# Fitting an antibody to ribosomal protein bL27

The surface in question is a patch of strands and loops on large ribosomal subunit protein bL27 from Mycoplasma pneumoniae. It mixes hydrophobic side chains with glycines, small polar residues and a few charges. The binder is an antibody Fv.

Target sequence: ASKKGVGSTKNGRDSHAKRLGAKKADGQMIRTGQIIYRQRGTRVYPGVNVGLGSDDTLFALSDGLVKYQKFGPKQGKTRVSVVKHKLDA

Starting design: VH: EVQLVQSGAEVKKPGASVKVSCKASGYTFTNSVMHWVRQAPGQGLEWIGGISILNGNTNYRRKFQGRVTMTADTSTSTVYMELSSLRSEDTAVYYCTRSDVLKKSSYFPYWGQGTLVTVSS VL: DVQVTQSPSSLSASVGDRVTITCRSSQSLSSDDVNNGLSWYLHKPGKAPQLLIYGVSKRASGVPDRFSGSGSGTDFTLTISSLQPEDFATYYCLQQGLLTGTFGQGTKVEIK

Predicted complex (target, then binder):
């Protein structure tokens, strides 16, 4: 039987792969300049108050709360926005 | 490809205001942050402030707070910096520069040509 | 407020010399935030500043191999391994966030 994950896990897991994905979850507080999502390509699109870096990193352009939304045909695409912090909403 | 073209030199008297423009092309203007930097004669580079184009948020170095206003016009892809209550010490070359983010780092890859503002009586 | 101290303020060197310029920031860089950029610029009179190094150690496009950056925490270094005649200029480090920036005071490099 193949050694499940032992060789390939150590061989196939590098720091680059571990650094991709969501860095902030839906509803989390975020400050201007903090990273929201790291990706290769635009699997998640920039919404309101979200910037896009040259490597497709999404980051906050304002303080607020992170909000992920589906959009586009059949709600097949995802964008992330930073919205105003709501007090006691 | 990316170009930042600034308005021409200005001569002003103390107490006046100056408004310098920076017209951008060759990239998606609304996704960017524009900064302003100056250099007075015999001095180093000095950061003045920045503006996030999409939401209009600004931040100014404390010494300029209250005298500087940065605005953007997305219809013309132009950023403006207005500095009021001019003093002789404000004589400098003023640069606009677009920040970029790559590999988690912010930096200034693109600069305008500079605008000389002279404040003299 | 972030403070950035650069040294030396000036130096004289010959073509071929190794030149080292240091930059110290009052605030450590963070790997999870674009608010802690560290970059190096060359500036000559009458010209716009030119990016040399971004992200502490990455050369910008078109920058010769003799320029290198290094450092971590609060201490950073620009090295010119073999100074060329076109390298006399004033050099600046910058610690930058998305909507903030602090330049070092600059280092003027004069060719003997």
């Amino acid at each position: 039987a193949s050694k499940k994950g032992v060789g390939s896990t150590k061989n196939g897991r590098d720091s680059h792969a571990k650094r991709l994905g969501a860095k902030k979850a839906d509803g989390q507080m975020i400050r201007t300049g903090q990273i929201i999502y790291r990706q290769r390509g635009t699997r998640v699109y920039p919404g309101v108050n979200v910037g896009l870096g040259s490597d497709d990193t999404l980051f906050a352009l304002s303080d607020g709360l992170v909000k992920y939304q589906k959009f586009g045909p059949k709600q097949g695409k995802t964008r992330v926005s930073v919205v105003k912090h709501k007090l006691d909403a | 490809e990316v170009q930042l073209v600034q308005s021409g030199a200005e001569v002003k008297k103390p107490g006046a205001s100056v408004k310098v423009s920076c017209k951008a092309s060759g990239y998606t203007f609304t996704n960017s942050v524009m900064h302003w930097v100056r250099q007075a004669p015999g001095q180093g580079l000095e950061w003045i402030g920045g503006i996030s184009i999409l939401n209009g948020n600004t931040n100014y170095r404390r010494k300029f707070q209250g005298r500087v206003t940065m605005t953007a016009d997305t219809s013309t892809s132009t950023v403006y910096m207005e500095l009021s209550s001019l003093r002789s010490e404000d004589t400098a070359v003023y640069y606009c520069t677009r920040s970029d983010v790559l590999k988690k780092s912010s930096y200034f890859p693109y600069w305008g040509q500079g605008t000389l503002v002279t404040v003299s009586s | 407020d972030v403070q950035v101290t650069q040294s030396p303020s000036s130096l004289s060197a010959s073509v071929g010399d190794r030149v080292t310029i240091t930059c110290r920031s009052s605030q450590s860089l963070s790997s999870d935030d674009v608010n802690n950029g560290l970059s190096w610029y060359l500036h000559k009179p009458g010209k716009a500043p030119q990016l040399l190094i971004y992200g502490v150690s990455k050369r910008a496009s078109g920058v010769p191999d003799r320029f290198s950056g290094s450092g971590s925490g609060t201490d950073f270094t620009l090295t010119i391994s073999s100074l060329q005649p076109e390298d006399f200029a004033t050099y600046y480090c910058l610690q930058q966030g998305l909507l903030t920036g602090t330049f070092g005071q600059g280092t003027k490099v004069e060719i003997k």

Every structure and binding change described here is a computer prediction rather than an experimental observation. Antibody residues are labelled heavy or light and numbered sequentially along each chain. Each mutant is built on, and compared with, the best design so far, called the working design. At first that is the starting design, which the model cannot place reliably on the target.

## Heavy Asn55Gln, Asn57Ser and Lys104Leu

With no known contacts to go on, what should we expect from heavy Asn55Gln and Asn57Ser in CDR-H2, plus heavy Lys104Leu in CDR-H3?

The combination is predicted to weaken binding. Its position on the target is also uncertain, so contacts cannot explain the loss.

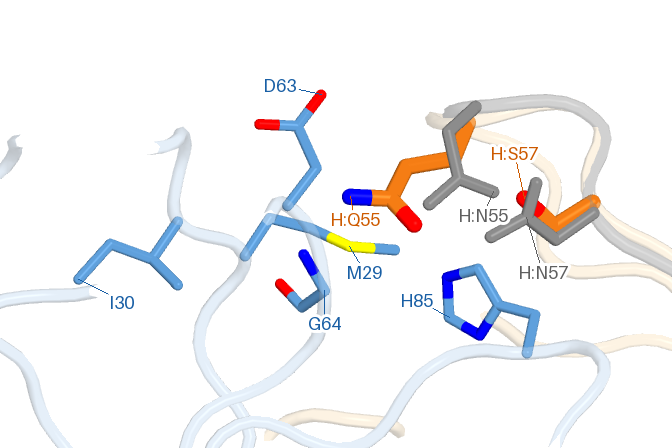
Heavy Asn55Gln and Asn57Ser near target Met29, Ile30 and Asp63, with the old binder overlaid on the new pose, old side chains gray, new ones orange and target residues blue. Here and below, any dashes link polar atoms that lie close in one sampled model; the text counts only contacts that most of the models share.

## Heavy Asp100Phe and light Asn35Tyr

What if aromatic rings replace polar side chains, through heavy Asp100Phe in CDR-H3 and light Asn35Tyr in CDR-L1?

By the model, this mutant is less likely to bind. No dependable pose emerges to say why.

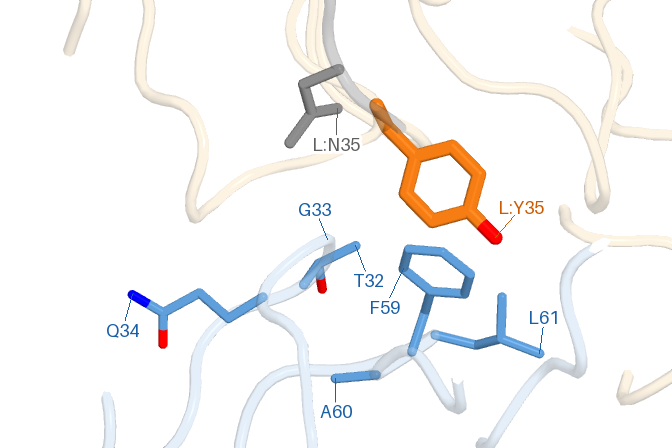
Light Asn35Tyr with target Thr32, Gly33, Phe59 and Leu61.

## Heavy Asp100Leu, Leu102Gln and Lys104Tyr

How does CDR-H3 respond to heavy Asp100Leu, Leu102Gln and Lys104Tyr, which remove charges of both signs?

The set is predicted to be harmless but no help, and the placement remains unresolved. The starting design stays.

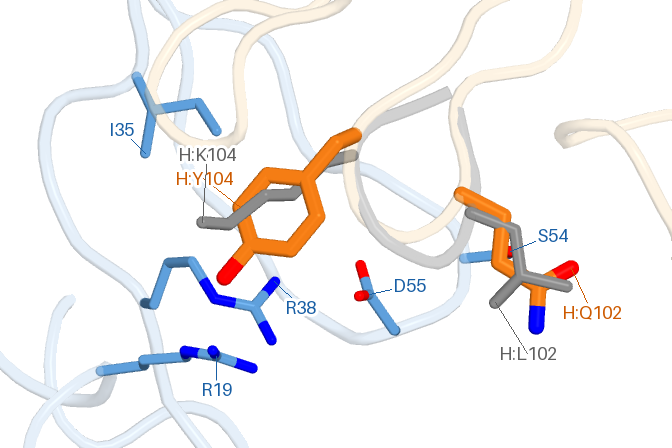
Heavy Lys104Tyr and Leu102Gln with target Arg38, Ser54 and Asp55.

## Heavy Leu102Tyr, light Asp33Asn and Asn35Phe

What comes of adding rings with heavy Leu102Tyr and light Asn35Phe, while light Asp33Asn removes a charge from CDR-L1?

Together they are predicted to strengthen binding, and this becomes the working design. A clear pose appears, with heavy Tyr102 against target Gly51 and Leu61. Light Asn33 hydrogen-bonds to the backbone of target Thr32 and rests on Gly33, while light Phe35 covers target Thr32, Gly33, Phe59 and Leu61. Burying that hydrophobic patch plausibly helps, though no single replacement can take the credit.

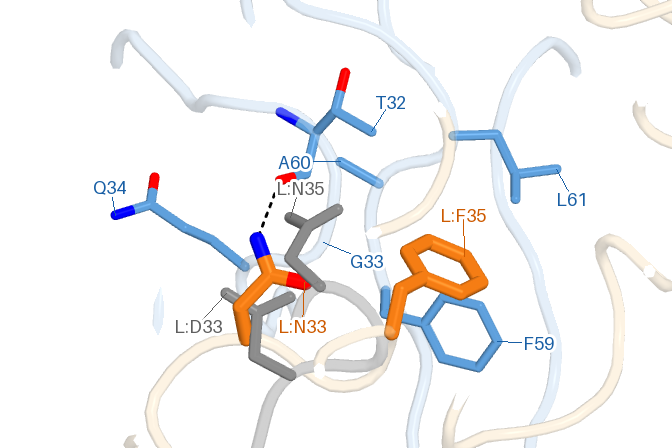
Light Asn35Phe and Asp33Asn with target Thr32, Gly33, Phe59 and Leu61, the old binder overlaid on the new pose.

## Heavy Val101Tyr, light Asn33Asp and Phe35Leu

Heavy Val101 in CDR-H3 grazes target Phe59 and Leu61, the pair under light Phe35, while light Asn33 bonds to the target backbone. What do heavy Val101Tyr, light Asn33Asp and light Phe35Leu do here?

They are predicted to be harmful, and the pose becomes uncertain. Crowding by tyrosine, the loss of an amide donor or reduced hydrophobic cover could each contribute.

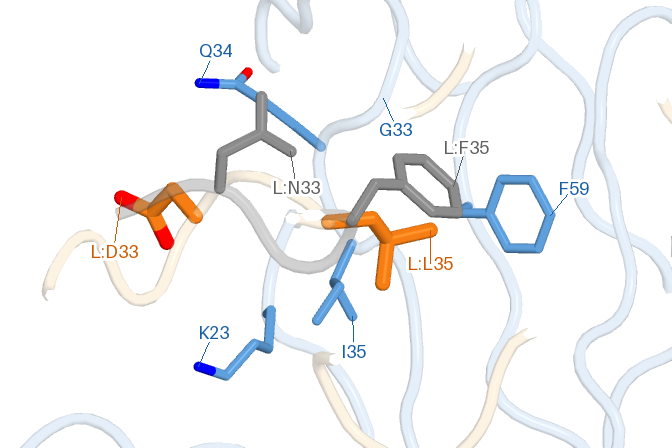
Light Phe35Leu and Asn33Asp with target Gly33, Ile35 and Phe59, the old binder overlaid on the new pose.

## Light Asn33His, Val34Leu and Phe35Trp

Light Val34 makes a backbone hydrogen bond with target Gly33 and lies against Gly33, Ile35 and Phe59. Its neighbors in CDR-L1 touch the same glycine. What happens when all three grow, through light Asn33His, Val34Leu and Phe35Trp?

Binding is predicted to weaken greatly. The model no longer settles on a pose, perhaps because a loop so close to the target backbone has little room for added bulk.

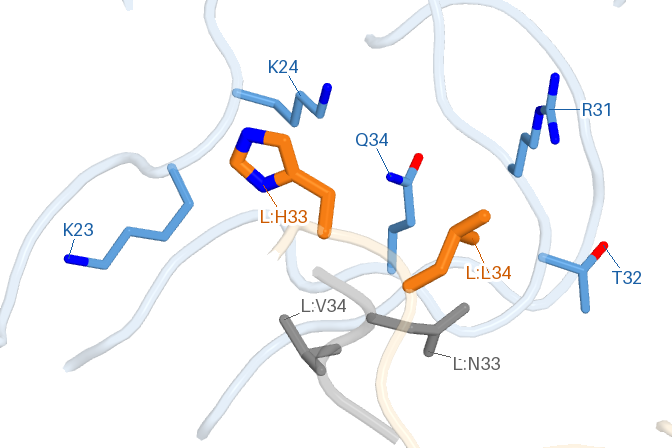
Light Asn33His and Val34Leu with target Arg31, Thr32 and Gln34, the old binder overlaid on the new pose.

## Heavy Leu54Ile

Heavy Leu54 in CDR-H2 leans on target Leu61. Does heavy Leu54Ile, a swap between isomers, matter?

It is predicted to be harmful, and the placement becomes unreliable. Size and hydrophobicity hardly change, so shape is the likely cause: isoleucine branches closer to the backbone.

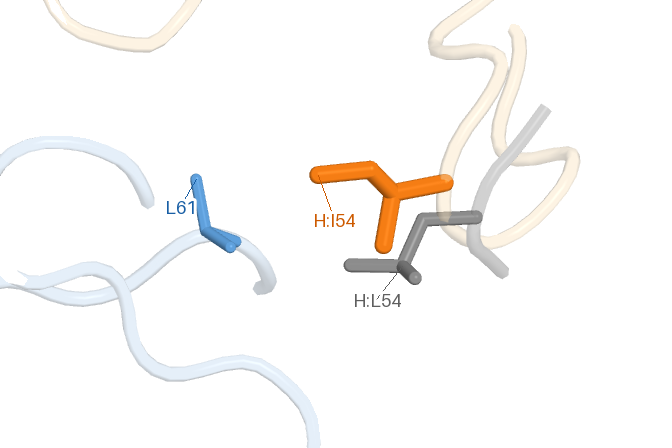
Heavy Leu54Ile with target Leu61.

## Heavy Asn57Leu and light Phe35Leu

Heavy Asn57 has no consistent partner, whereas light Phe35 spans target Thr32, Gly33, Phe59 and Leu61. How do heavy Asn57Leu and light Phe35Leu fare?

Predicted binding is about unchanged, and the working design stays. In a different pose, heavy Leu57 meets target Thr32, while light Leu35 bonds backbone to backbone with target Gly33 and touches Gly33, Ile35 and Phe59. The light-chain ring therefore seems dispensable, at least in this pairing.

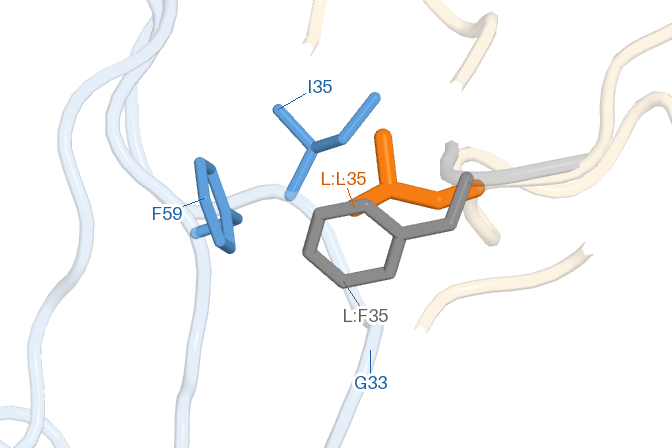
Light Phe35Leu with target Gly33, Ile35 and Phe59, the old binder overlaid on the new pose.

## Heavy Asn55Arg

Heavy Asn55 hydrogen-bonds to the backbone of target Leu61. What does heavy Asn55Arg, a long and charged donor, bring?

The model makes this mutant less likely to bind and cannot place it with confidence. Arginine may overreach a backbone group that a short amide meets comfortably.

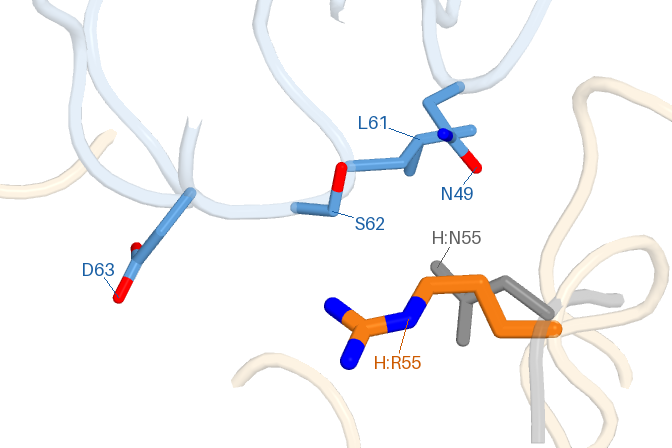
Heavy Asn55Arg with target Asn49, Leu61, Ser62 and Asp63.

## Heavy Asn55Ala and Asn57His

Suppose heavy Asn55Ala trims the side chain bonded to target Leu61, while heavy Asn57His puts a ring at an unengaged position. What follows?

The pair is predicted to be harmful, though with some doubt. In a changed pose, heavy Ala55 only brushes target Asn49, Leu61 and Ser62, and heavy His57 scarcely reaches target Thr32. Such light contacts may not repay the lost hydrogen bond.

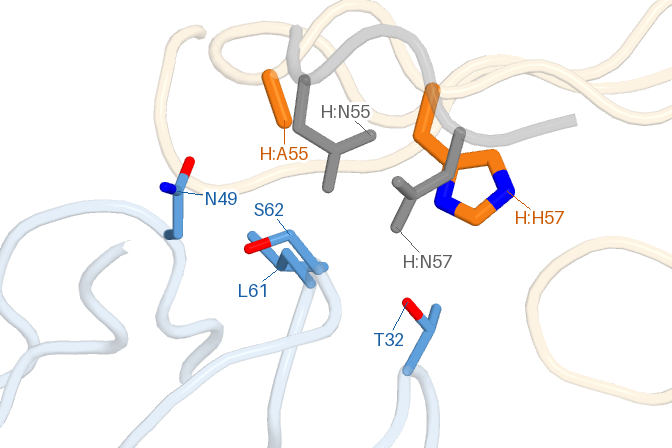
Heavy Asn55Ala and Asn57His with target Thr32, Asn49, Leu61 and Ser62.

## Heavy Asn55Gln

Heavy Asn55Gln keeps the amide that bonds to target Leu61 and adds a methylene. How is that received?

It is predicted to weaken binding sharply, leaving no trustworthy pose. Alongside arginine and alanine, this suggests that the site needs a hydrogen-bonding group at just the reach of asparagine.

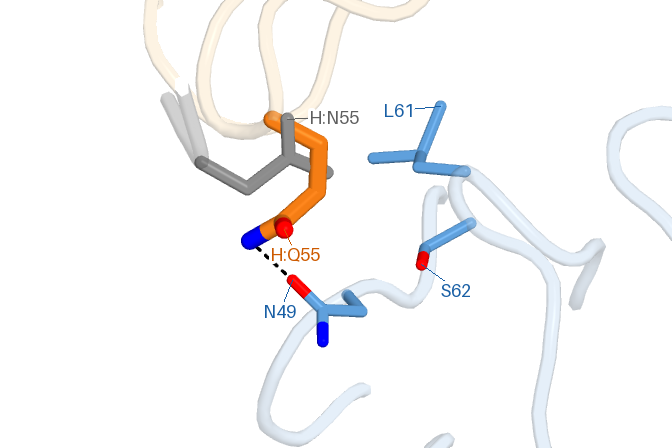
Heavy Asn55Gln with target Asn49, Leu61 and Ser62.

## Heavy Asn55Glu, light Asn33Asp and Phe35Asn

Heavy Asn55Glu and light Asn33Asp put acids where amides bond to the target backbone, and light Phe35Asn replaces the ring over target Phe59 and Leu61. Where does that lead?

This mutant is far less likely to bind, by the model, and has no settled position. Carboxylates cannot donate hydrogen bonds as amides do, which may compound the loss of hydrophobic cover.

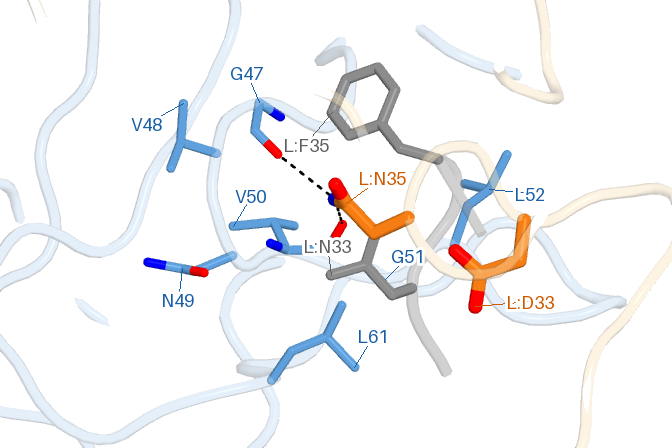
Light Phe35Asn and Asn33Asp with target Asn49, Gly51 and Leu61, the old binder overlaid on the new pose.

## Heavy Ser52Ile

Heavy Ser52 in CDR-H2 makes no lasting contact with the target. What is the effect of the larger, greasier heavy Ser52Ile?

It is predicted to be helpful and joins the working design. Heavy Ile52 settles against target Leu61, heavy Asn57 now hydrogen-bonds to target Thr32 and the Leu61 backbone, and light Leu99 reaches target Thr32. In exchange, light Asn33 and Val34 lose their hydrogen bonds to the target backbone. Filling space beside target Leu61 probably seats CDR-H2 more snugly.

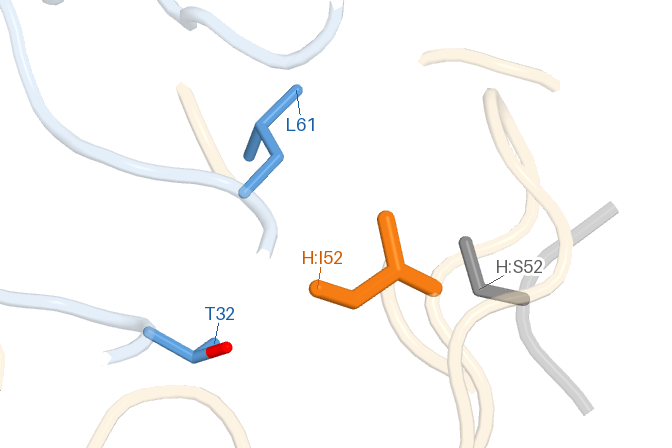
Heavy Ser52Ile with target Thr32 and Leu61.

## Heavy Tyr102Gly and Lys104Gly

Heavy Tyr102 now shares a backbone hydrogen bond with target Ser54. Heavy Lys104 lies over target Gly53 and Phe59 and forms a salt bridge with Asp55, but sits near the like charge of target Arg38. What happens with heavy Tyr102Gly and Lys104Gly?

The change is predicted to be very harmful. The pose shifts and the glycines barely reach the target. Heavy Asp100 and Val101 gain hydrogen bonds to target Ser54, but heavy Asn55 and Asn57 give up bonds of their own. Lost packing, the missing salt bridge and a floppier loop may all count.

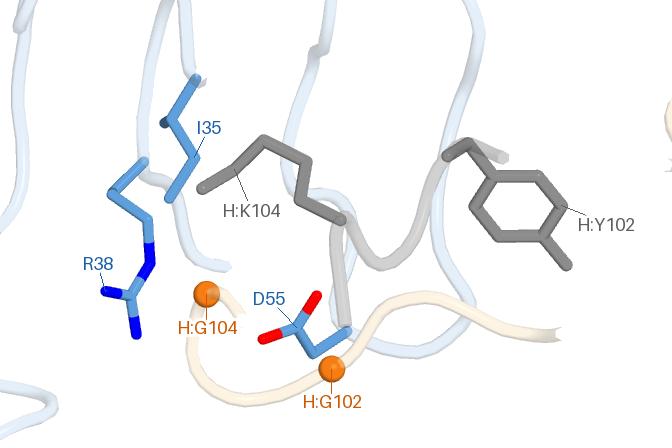
Heavy Lys104Gly and Tyr102Gly with target Ile35, Arg38 and Asp55, the old binder overlaid on the new pose.

## Heavy Tyr102Leu, light Phe35Asn and Lys58Asn

Heavy Tyr102 holds target Ser54 through its backbone, light Phe35 touches target Phe59, and light Lys58 in CDR-L2 has no regular partner. What of heavy Tyr102Leu with light Phe35Asn and Lys58Asn?

By the model, the mutant is probably less likely to bind. Heavy Leu102 keeps the backbone bond, but neither new asparagine engages the target. Light Asp32 and Asn33 gain contacts, while heavy Lys104 loses its salt bridge and light Val34 leaves target Ile35. The losses may outweigh the gains.

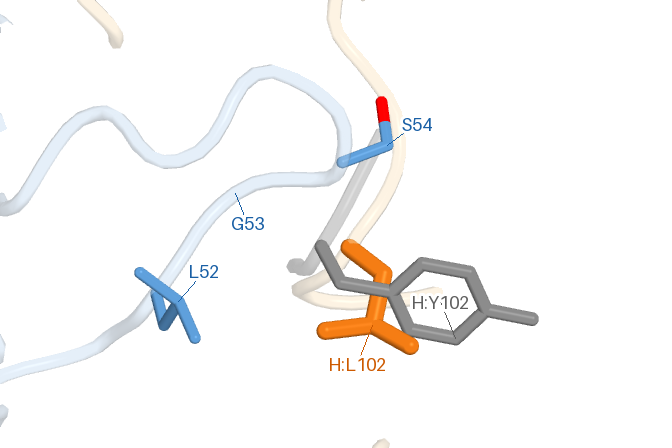
Heavy Tyr102Leu with target Leu52, Gly53 and Ser54.

## Heavy Pro109Ala and light Ser31Glu

Heavy Pro109 in CDR-H3 has no stable target contact, and light Ser31 in CDR-L1 just skims target Ile35. What do heavy Pro109Ala and light Ser31Glu change?

They are predicted to strengthen binding, and both are carried forward. Heavy Ala109 remains unengaged, and light Glu31 only grazes target Ile35 and Arg38. Light Val34 regains its backbone bond with target Gly33 but leaves Ile35, and light Phe35 comes off target Phe59. These contacts do not clearly explain the gain, though attraction to target Arg38 or altered loop geometry might contribute.

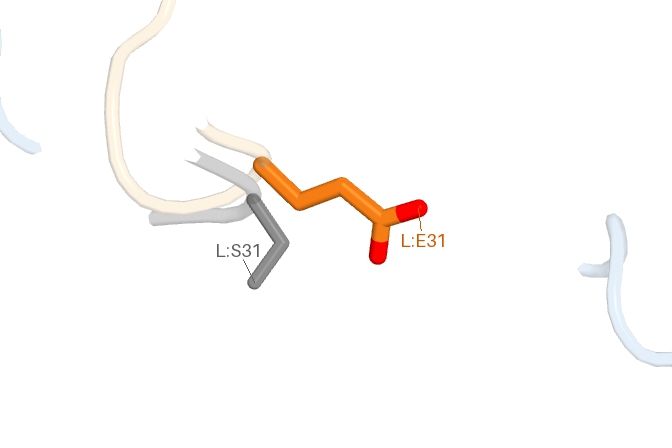
Light Ser31Glu, with no target residue close enough to be drawn.

## Heavy Ile52Ala, Tyr102Leu and light Asn33Asp

Heavy Ile52 rests on target Leu61, heavy Tyr102 on target Gly53 and Ser54, and light Asn33 on target Gly33. How do heavy Ile52Ala, heavy Tyr102Leu and light Asn33Asp play out?

They are predicted to weaken binding severely, and the pose is no longer well defined. Thinner packing in both heavy-chain loops and a new charge against the target are plausible causes that cannot be separated here.

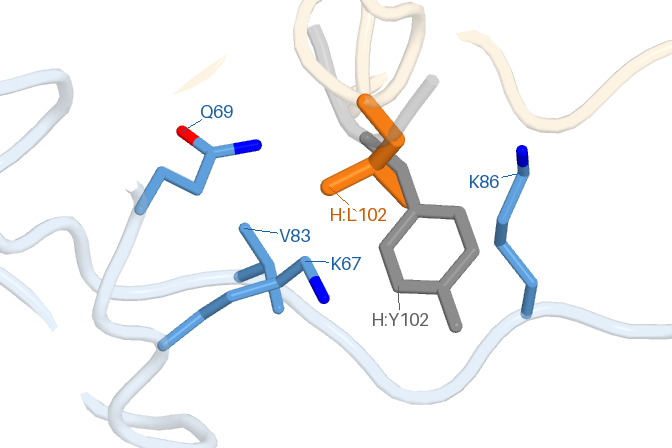
Heavy Tyr102Leu with target Lys67, Gln69, Val83 and Lys86, the old binder overlaid on the new pose.

## What bL27 asks of a binder

The best design carries heavy Ser52Ile, Leu102Tyr and Pro109Ala with light Ser31Glu, Asp33Asn and Asn35Phe. By the model it is far more likely to bind than the start, and its interface is predicted with moderate confidence.

Its sequence: VH: EVQLVQSGAEVKKPGASVKVSCKASGYTFTNSVMHWVRQAPGQGLEWIGGIIILNGNTNYRRKFQGRVTMTADTSTSTVYMELSSLRSEDTAVYYCTRSDVYKKSSYFAYWGQGTLVTVSS VL: DVQVTQSPSSLSASVGDRVTITCRSSQSLSEDNVFNGLSWYLHKPGKAPQLLIYGVSKRASGVPDRFSGSGSGTDFTLTISSLQPEDFATYYCLQQGLLTGTFGQGTKVEIK

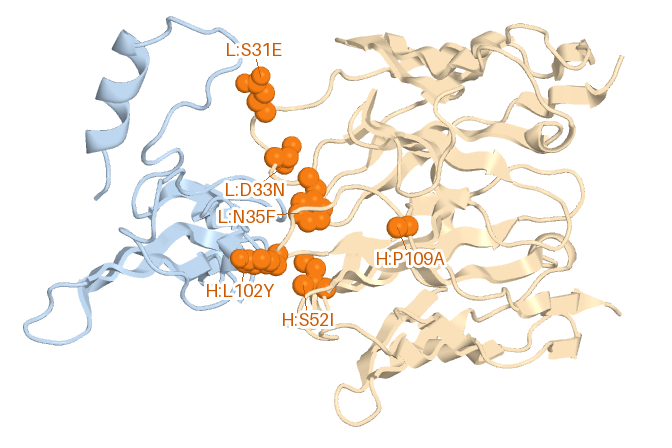
The whole final complex, with the target pale blue, the binder pale orange and side chains that differ from the start as orange spheres.

Around target Leu61, the predictions favor well-shaped hydrophobic side chains and short amides. The clearest evidence, from single replacements, supports heavy Ile52, Leu54 and Asn55. Heavy Asn55 and Asn57 both bond to the backbone of target Leu61, and also to target Asn49 and Thr32 respectively.

In CDR-H3, the favored arrangement puts hydrophobic heavy Val101 on target Phe59, aromatic heavy Tyr102 over target Gly53 and Ser54, and positive heavy Lys104 beside target Asp55. Light Asp32 and Val34 pair their backbones with target Ile35 and Gly33, neutral light Asn33 rests on that glycine, and light Leu98 and Leu99 cover target Thr32, Gly33 and Phe59. These preferences are less certain, since they rest on contacts and combined replacements.

The predictions argue against lengthening heavy Asn55, moving the branch of heavy Leu54, or stripping heavy Tyr102 and Lys104 to glycine. They also disfavor enlarging light positions 33 to 35 together, and every combination that returns an acid to light position 33.